Researcher: The binder covers a helical face and the neighbouring strand and loops of a bacterial transcription activator effector-binding domain from Methanomicrobia.

The target sequence is: MSSREGVWHTRTHKGPYETCESTYLELFASIEKQSLTICGPIREAYPNDPRTVPPEEIITEIFVPVK

The starting nanobody is: QVQLVESGGGLVQAGGSLRLSCAVSGRTSSIRIDGWFRQAPGKEREFVAGISERSGTTYVADSAKGRFTISRDNAKNSVYLQMDSLKPEDTALYYCAALQLQRLAWSNEIYFKQYWGQGTQVTVSS

A model of the two together, with the target as the first chain:
Amino acid sequence: MSSREGVWHTRTHKGPYETCESTYLELFASIEKQSLTICGPIREAYPNDPRTVPPEEIITEIFVPVK
Amino acid sequence: QVQLVESGGGLVQAGGSLRLSCAVSGRTSSIRIDGWFRQAPGKEREFVAGISERSGTTYVADSAKGRFTISRDNAKNSVYLQMDSLKPEDTALYYCAALQLQRLAWSNEIYFKQYWGQGTQVTVSS
């Protein structure tokens, strides 16, 4: 890991992709409450395969690099 | 280009109410989160409230809970901040903000942009 990577502020969403906005809102509100600054691209990870589970069981991990 | 136009600020006595409006145009993304921030003289910018487009889920900062309500009118592409029971410590320059997020094809990276209005002044006299 490079020392130039930020600390990751994360939140996990369970449910269809179209419902992720509320999880993003909560994550951004938390970042602002802590007076952190977003310093790079946001990333998503999918611990279960979205093609193999019902939409309500899809897991999306959201990673926001902050400093 | 995303453009944000705020209105509704002004001078009001403590205990009064104001309604801020923010017209948002030019959006191109599928994830849309809008919010209000404020900055009082000599202080850091502070998050006030946010709303998601699709679900209408809202989040209001602790300093404003029970007094401020955020809402949106999708037909007018507008976001509103209803401010009730105003206090002198609510005096600040209020900014509308729009967040756009877009998943890039073939990537787990999310393209993220923040857009800000010019701000509208709210002054609460005691």

Numbering is sequential along each chain, with no antibody scheme. What kind of evidence is there?

Modeller: The structures and binding effects are all computed, and none has been checked by experiment. Each candidate mutates the incumbent, the best nanobody so far, and is compared with it.

Researcher: T58 in CDR2 grazes target L25. Is T58S predicted to bind more strongly?

Modeller: No, about equally. No reliable pose emerges, so serine's contacts are unknown, and the starting design stays.

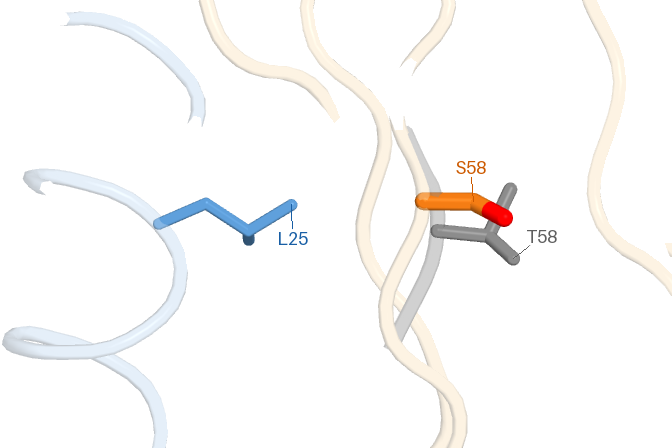
T58S near target L25, with the old side chain gray, the new one orange and target residues blue. Each close-up shows one of several predicted models, with close polar atoms joined by dashes; the text goes by what most predictions agree on, which may be fewer bonds.

Researcher: R32 in CDR1 makes a backbone hydrogen bond with target E21, and R103 in CDR3 a salt bridge with target E44. What is the net effect of R32L+R103V?

Modeller: A predicted loss, with no dependable pose. Removing two positive charges may hurt against this acidic surface, but neither mutation is isolated.

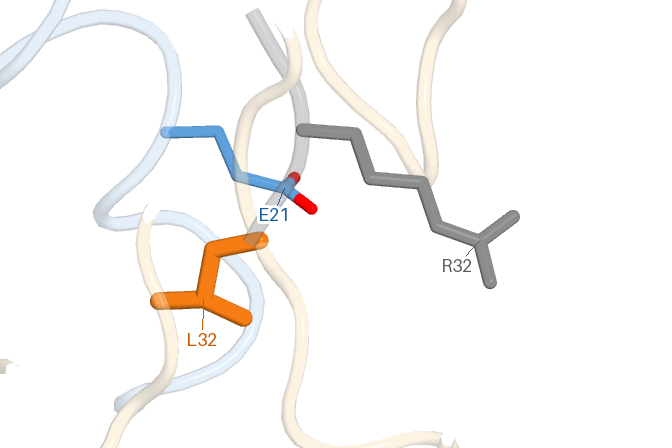
R32L beside target E21.

Researcher: N108 in CDR3 hydrogen-bonds twice to target E44's backbone. Is changing it along with R32, in R32N+N108G, beneficial?

Modeller: It is inconsequential in the prediction, and is dropped. N32 keeps the E21 bond and G108 the backbone-to-backbone one, so these links apparently do not need the original side chains.

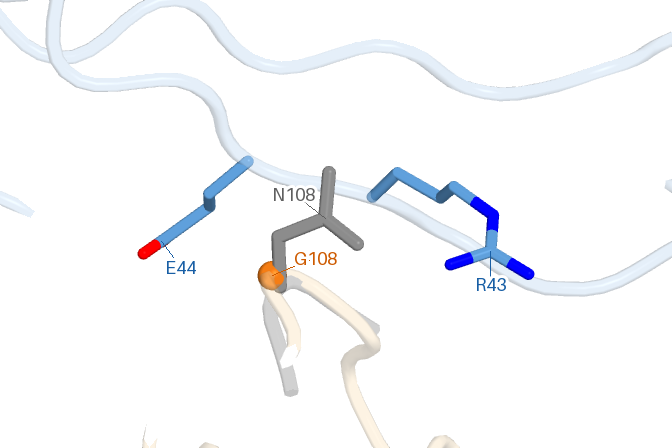
N108G with target R43 and E44.

Researcher: R54 in CDR2 contacts target E18 and E21. I110 in CDR3 lies against target I42 and E44, pairing backbones with I42. Which way does R54Y+I110T push binding?

Modeller: Downward, by prediction, and the pose is uncertain. Polar threonine may suit I42 poorly, though tyrosine could also be responsible.

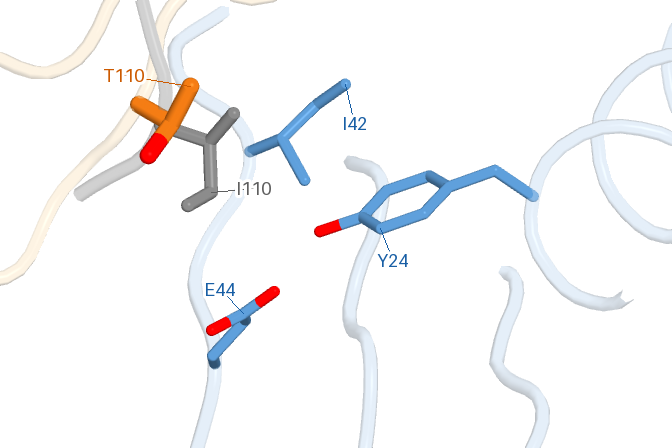
I110T overlaid on the earlier pose, with target Y24, I42 and E44.

Researcher: S52 in CDR2 rests on target E21. Does S52A+I110V, which also shortens I110, make a stronger binder?

Modeller: Yes, it is predicted stronger and becomes the incumbent. Both residues keep their contacts. Binder R103 gains target Y17, while framework R45 loses its salt bridge to target E32. Smaller nonpolar side chains may fit more comfortably, but the credit is shared.

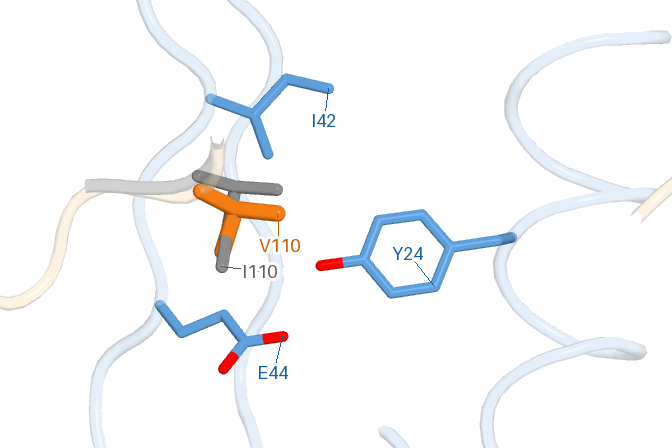
I110V with target Y24, I42 and E44.

Researcher: R54 lies on target E18 and E21, and neighbouring S55 skims E21 and S22. What is the net effect of R54K+S55Y?

Modeller: None is predicted, so the incumbent stays. Y55 reaches target E18, T19 and E21, and binder R45's salt bridge returns. However, K54 packs less and binder E53 loses its E21 bond, so the changes may cancel.

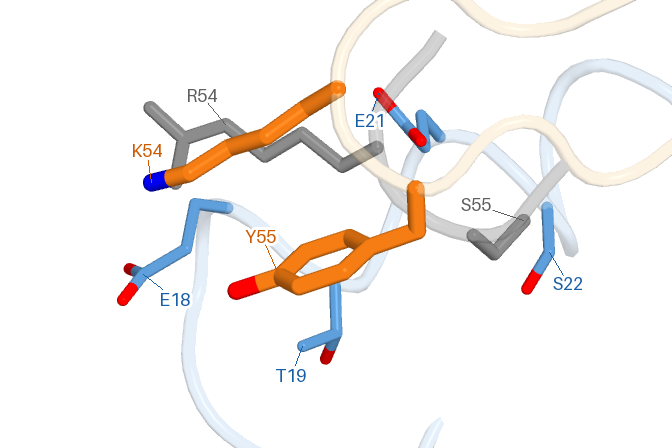
R54K+S55Y with target E18, T19, E21 and S22.

Researcher: R32 bonds to target E21, and F112 in CDR3 covers target I38 and I42. Is R32H+F112Y beneficial?

Modeller: It makes no computed difference and is not kept. H32 only brushes E21, while binder S55 gains a backbone bond there, perhaps compensating. Y112 covers the same isoleucines.

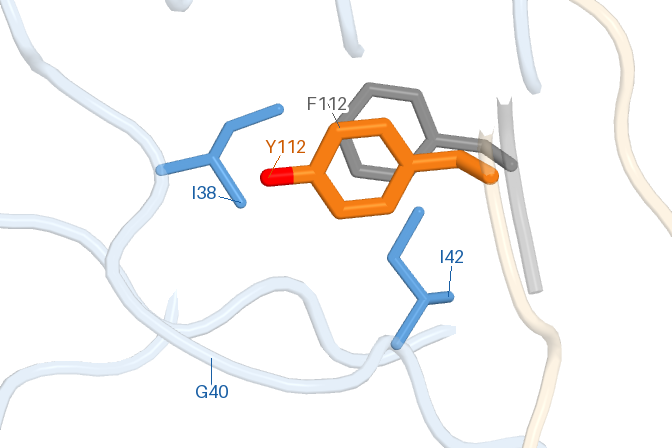
F112Y with target I38, G40 and I42.

Researcher: N108 still pairs backbones with target E44. Which way does N108G alone push binding?

Modeller: Upward in the prediction, giving a new incumbent. The pairing holds, binder W106 gains target Y46 and P50, and binder I31 gains target C20, although E109 and R54 shed some packing. Glycine's flexibility probably lets CDR3 settle its tryptophan onto the target loop.

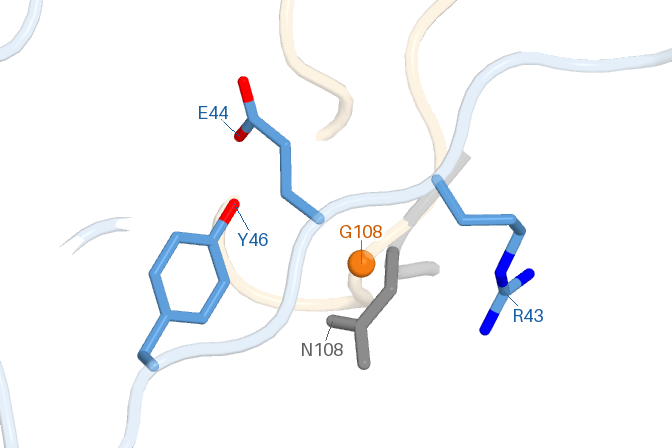
N108G with target R43, E44 and Y46.

Researcher: In CDR3, Q102 has no consistent contact and R103 leans on target Y17. Is Q102L+R103S stronger?

Modeller: No, it is predicted to be far weaker, with no credible pose. Serine lacks arginine's reach and charge, which may matter, but leucine could also disturb the loop.

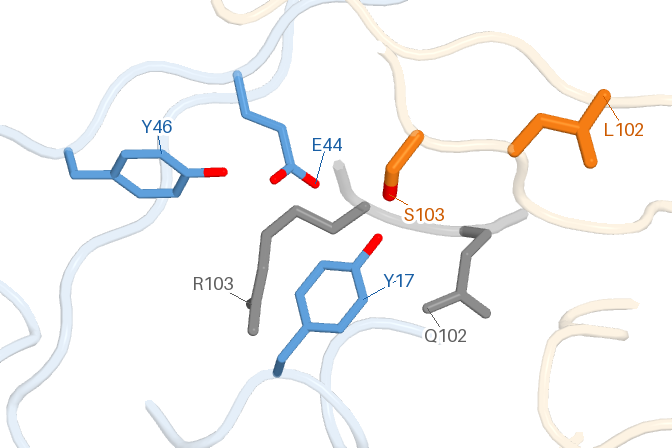
Q102L+R103S overlaid on the earlier pose, with target Y17, E44 and Y46.

Researcher: I33 in CDR1 sits against target Y24, L25 and F28, and T57 in CDR2 against S22. What is the net effect of I33K+T57H?

Modeller: A large predicted loss, and the pose is unreliable. Burying lysine's charge in that hydrophobic patch is the likely cost, though histidine may contribute.

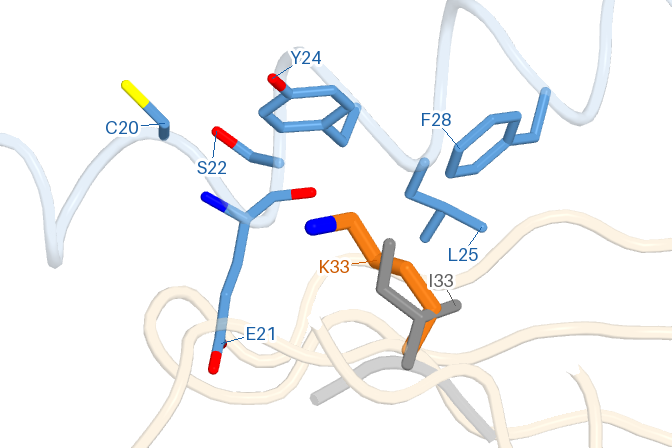
I33K overlaid on the earlier pose, with target Y24, L25 and F28.

Researcher: R32 and CDR2's E53 both make backbone hydrogen bonds with target E21, and E53 puts a like charge near it. Is R32N+E53W beneficial?

Modeller: Yes, by prediction, and both mutations carry forward. The two bonds survive, though binder I31 loses target C20. Relief of charge repulsion is plausible, but E53W is not tested alone.

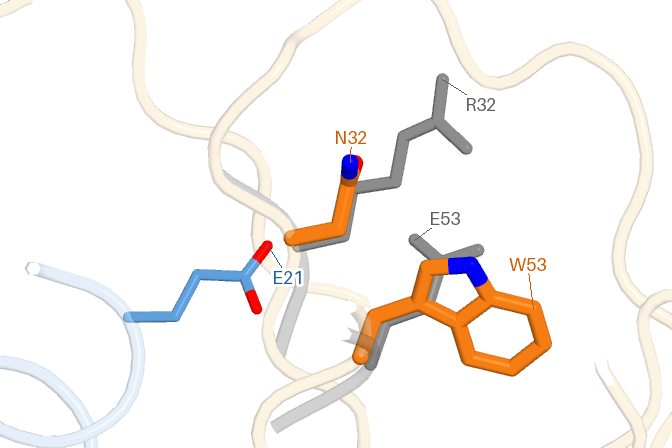
R32N+E53W around target E21.

Researcher: F112 still covers target I38 and I42. Which way does F112Y alone push binding?

Modeller: Nowhere, in the model, so phenylalanine stays. The contacts are unchanged, suggesting that the ring does the work and the hydroxyl adds little.

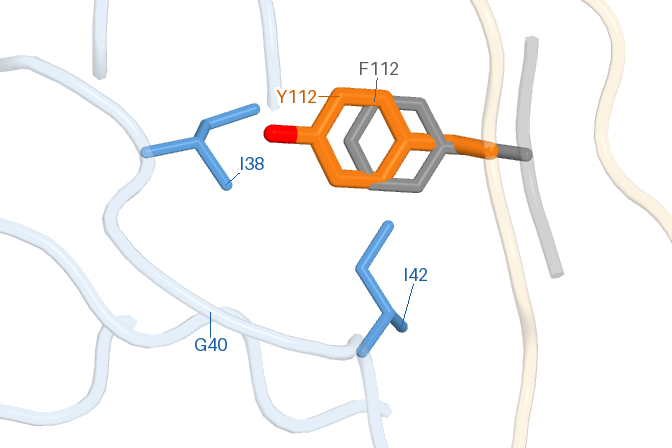
F112Y with target I38, G40 and I42.

Researcher: S30 in CDR1 lightly touches target E18 and E21, and A52 sits on E21. Is S30R+A52F stronger?

Modeller: No, far weaker by prediction, without a trustworthy pose. A position that accepts serine and alanine may have no room for a ring, although arginine's part is unknown.

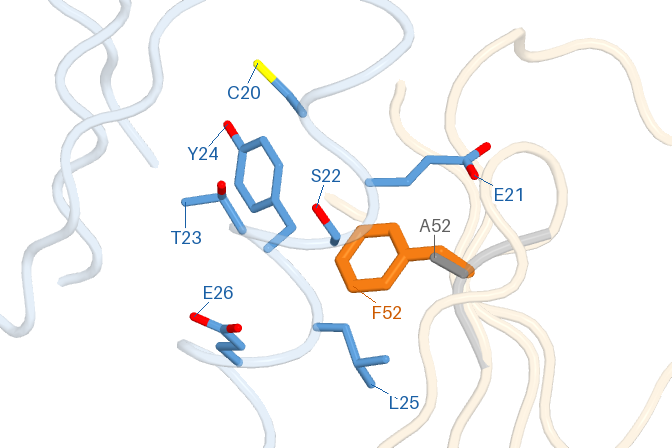
A52F overlaid on the earlier pose, with target E21, S22 and L25.

Researcher: S55 makes only glancing contact with target E21. What is the net effect of S55V?

Modeller: A predicted gain, and it joins the incumbent. V55 makes a backbone hydrogen bond with E21 and packs against target S22, while framework F47 loses target A29. The compact branched side chain may steady CDR2 against the helix.

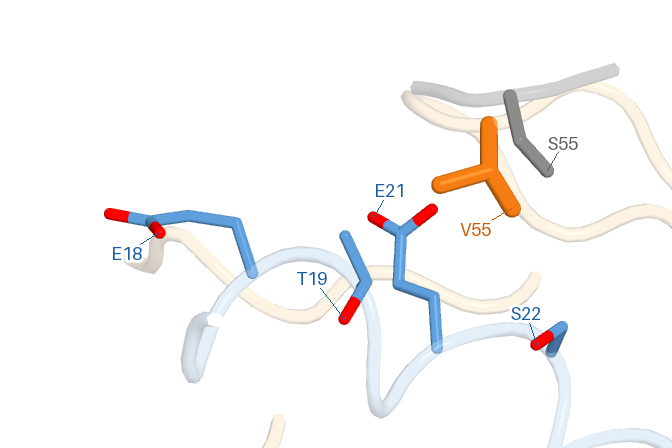
S55V with target E18, T19, E21 and S22.

Researcher: In CDR3, L99 meets target F28, and Q114 has no lasting contact. Is L99F+Q114R beneficial?

Modeller: Yes, in the prediction, so both are kept. F99 stays on F28, and R114 just reaches target I38. Binder I33 gains target E21, while V110 loses its backbone bond to target I42. Aromatic packing may explain the gain, but the two mutations cannot be separated.

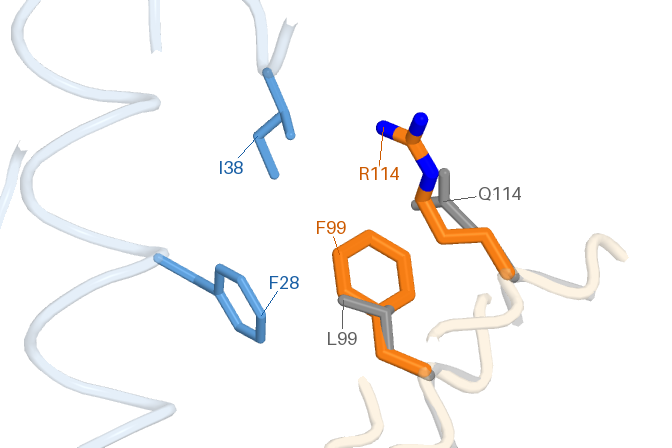
L99F+Q114R with target F28 and I38.

Researcher: I31 in CDR1 nestles among target Y17, E18, C20, E21 and Y24. Which way does I31N push binding?

Modeller: Downward, by prediction. N31 keeps only E21, which binder I33 loses, and V110's bond returns without rescuing the candidate. A polar amide probably fills this hollow poorly.

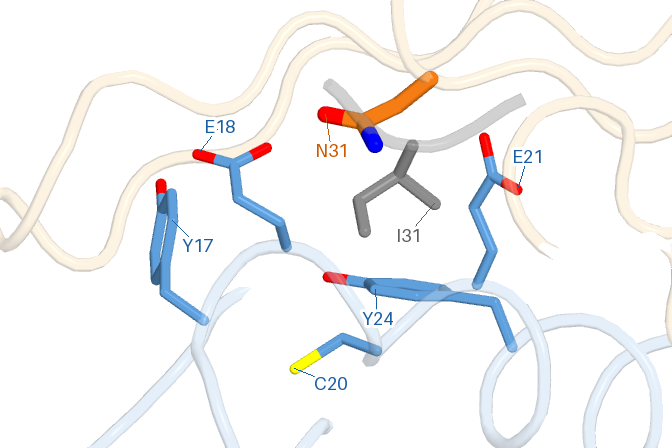
I31N with target Y17, E18, C20, E21 and Y24.

Researcher: G108 pairs backbones with target E44. Is the reversion G108N stronger?

Modeller: No, it is predicted weaker. The pairing remains and binder R103, V110 and V55 gain contacts, but W106 leaves target Y46, P50 and R51. That supports the idea that glycine helps seat the tryptophan.

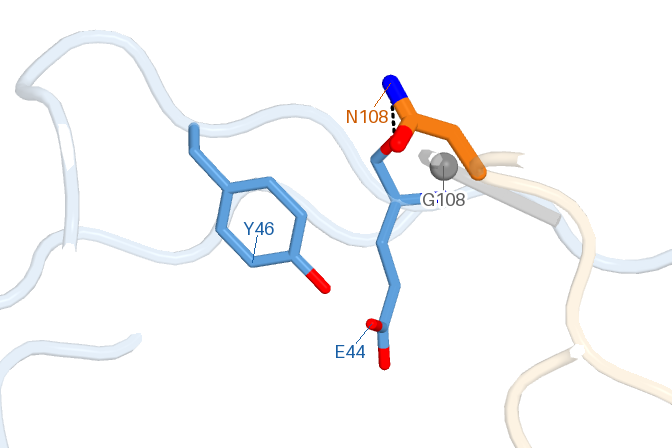
G108N with target E44 and Y46.

Researcher: Back at I31, in its hollow beside target Y17 and Y24, what is the net effect of I31Y?

Modeller: A predicted loss. Y31 packs only against target E18. Binder R103 and V110 regain bonds, but I33 and W106 each lose a contact. With asparagine also worse, the hollow seems to select for shape as well as hydrophobicity.

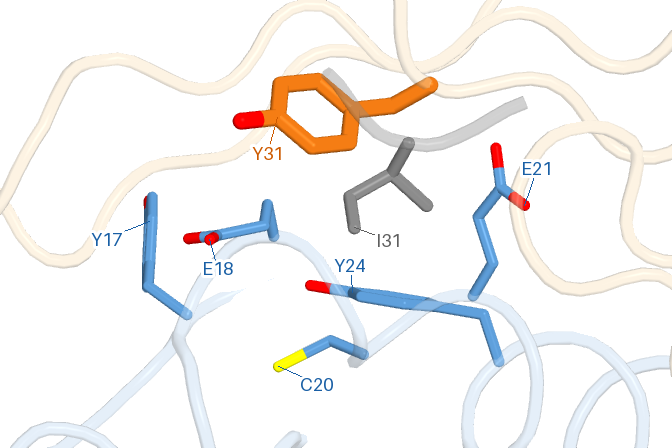
I31Y with target Y17, E18, C20, E21 and Y24.

Researcher: R103 rests on target Y17, and V110 on target I42 and E44. Is R103V+V110T beneficial?

Modeller: No, the prediction is detrimental. V103 has no stable contact, and T110 trades packing for a backbone bond with I42. Binder E109 and Y111 gain contacts, while I31, L101 and D62 lose some. Lost nonpolar packing may outweigh the gains, though neither mutation is isolated.

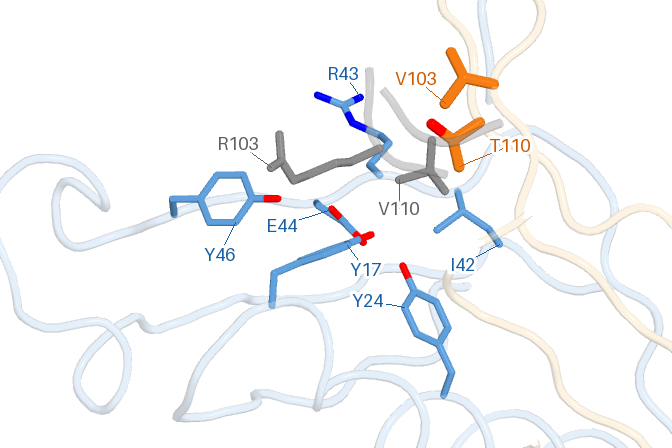
R103V+V110T with target Y17, Y24, I42, R43, E44 and Y46.

Researcher: Which design is best overall?

Modeller: The one carrying R32N+S52A+E53W+S55V+L99F+N108G+I110V+Q114R. It has a confidently modelled interface and is predicted to bind far better than the start.

Its sequence is: QVQLVESGGGLVQAGGSLRLSCAVSGRTSSINIDGWFRQAPGKEREFVAGIAWRVGTTYVADSAKGRFTISRDNAKNSVYLQMDSLKPEDTALYYCAAFQLQRLAWSGEVYFKRYWGQGTQVTVSS

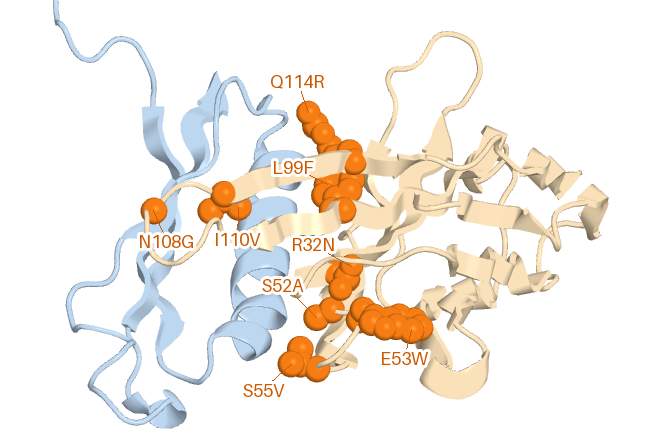
The final complex, with the target pale blue, the binder pale orange and mutated side chains as orange spheres.

Researcher: What does this target want from a binder?

Modeller: The predictions favor nonpolar cover for target Y24, L25, F28, I38 and I42, supplied by binder I33, F99, L101, V110 and an aromatic ring at 112. They favor isoleucine at binder 31 beside target Y17, and glycine at 108, which pairs with target E44 and apparently lets W106 reach the Y46 loop.

Target E21 is a hub for backbone hydrogen bonds from binder 32, 53, 54 and 55. Around it, the models favor valine at 55 and, on evidence from paired mutations, a small residue at 52 and an uncharged one at 53. Framework F37 and F47 cover target E32, and D62 pairs with target K33.

They disfavor asparagine or tyrosine at binder 31 and asparagine at 108. Less certainly, since these changes come in pairs, they argue against charge at 33, bulk at 52, threonine at 110 and replacing R103.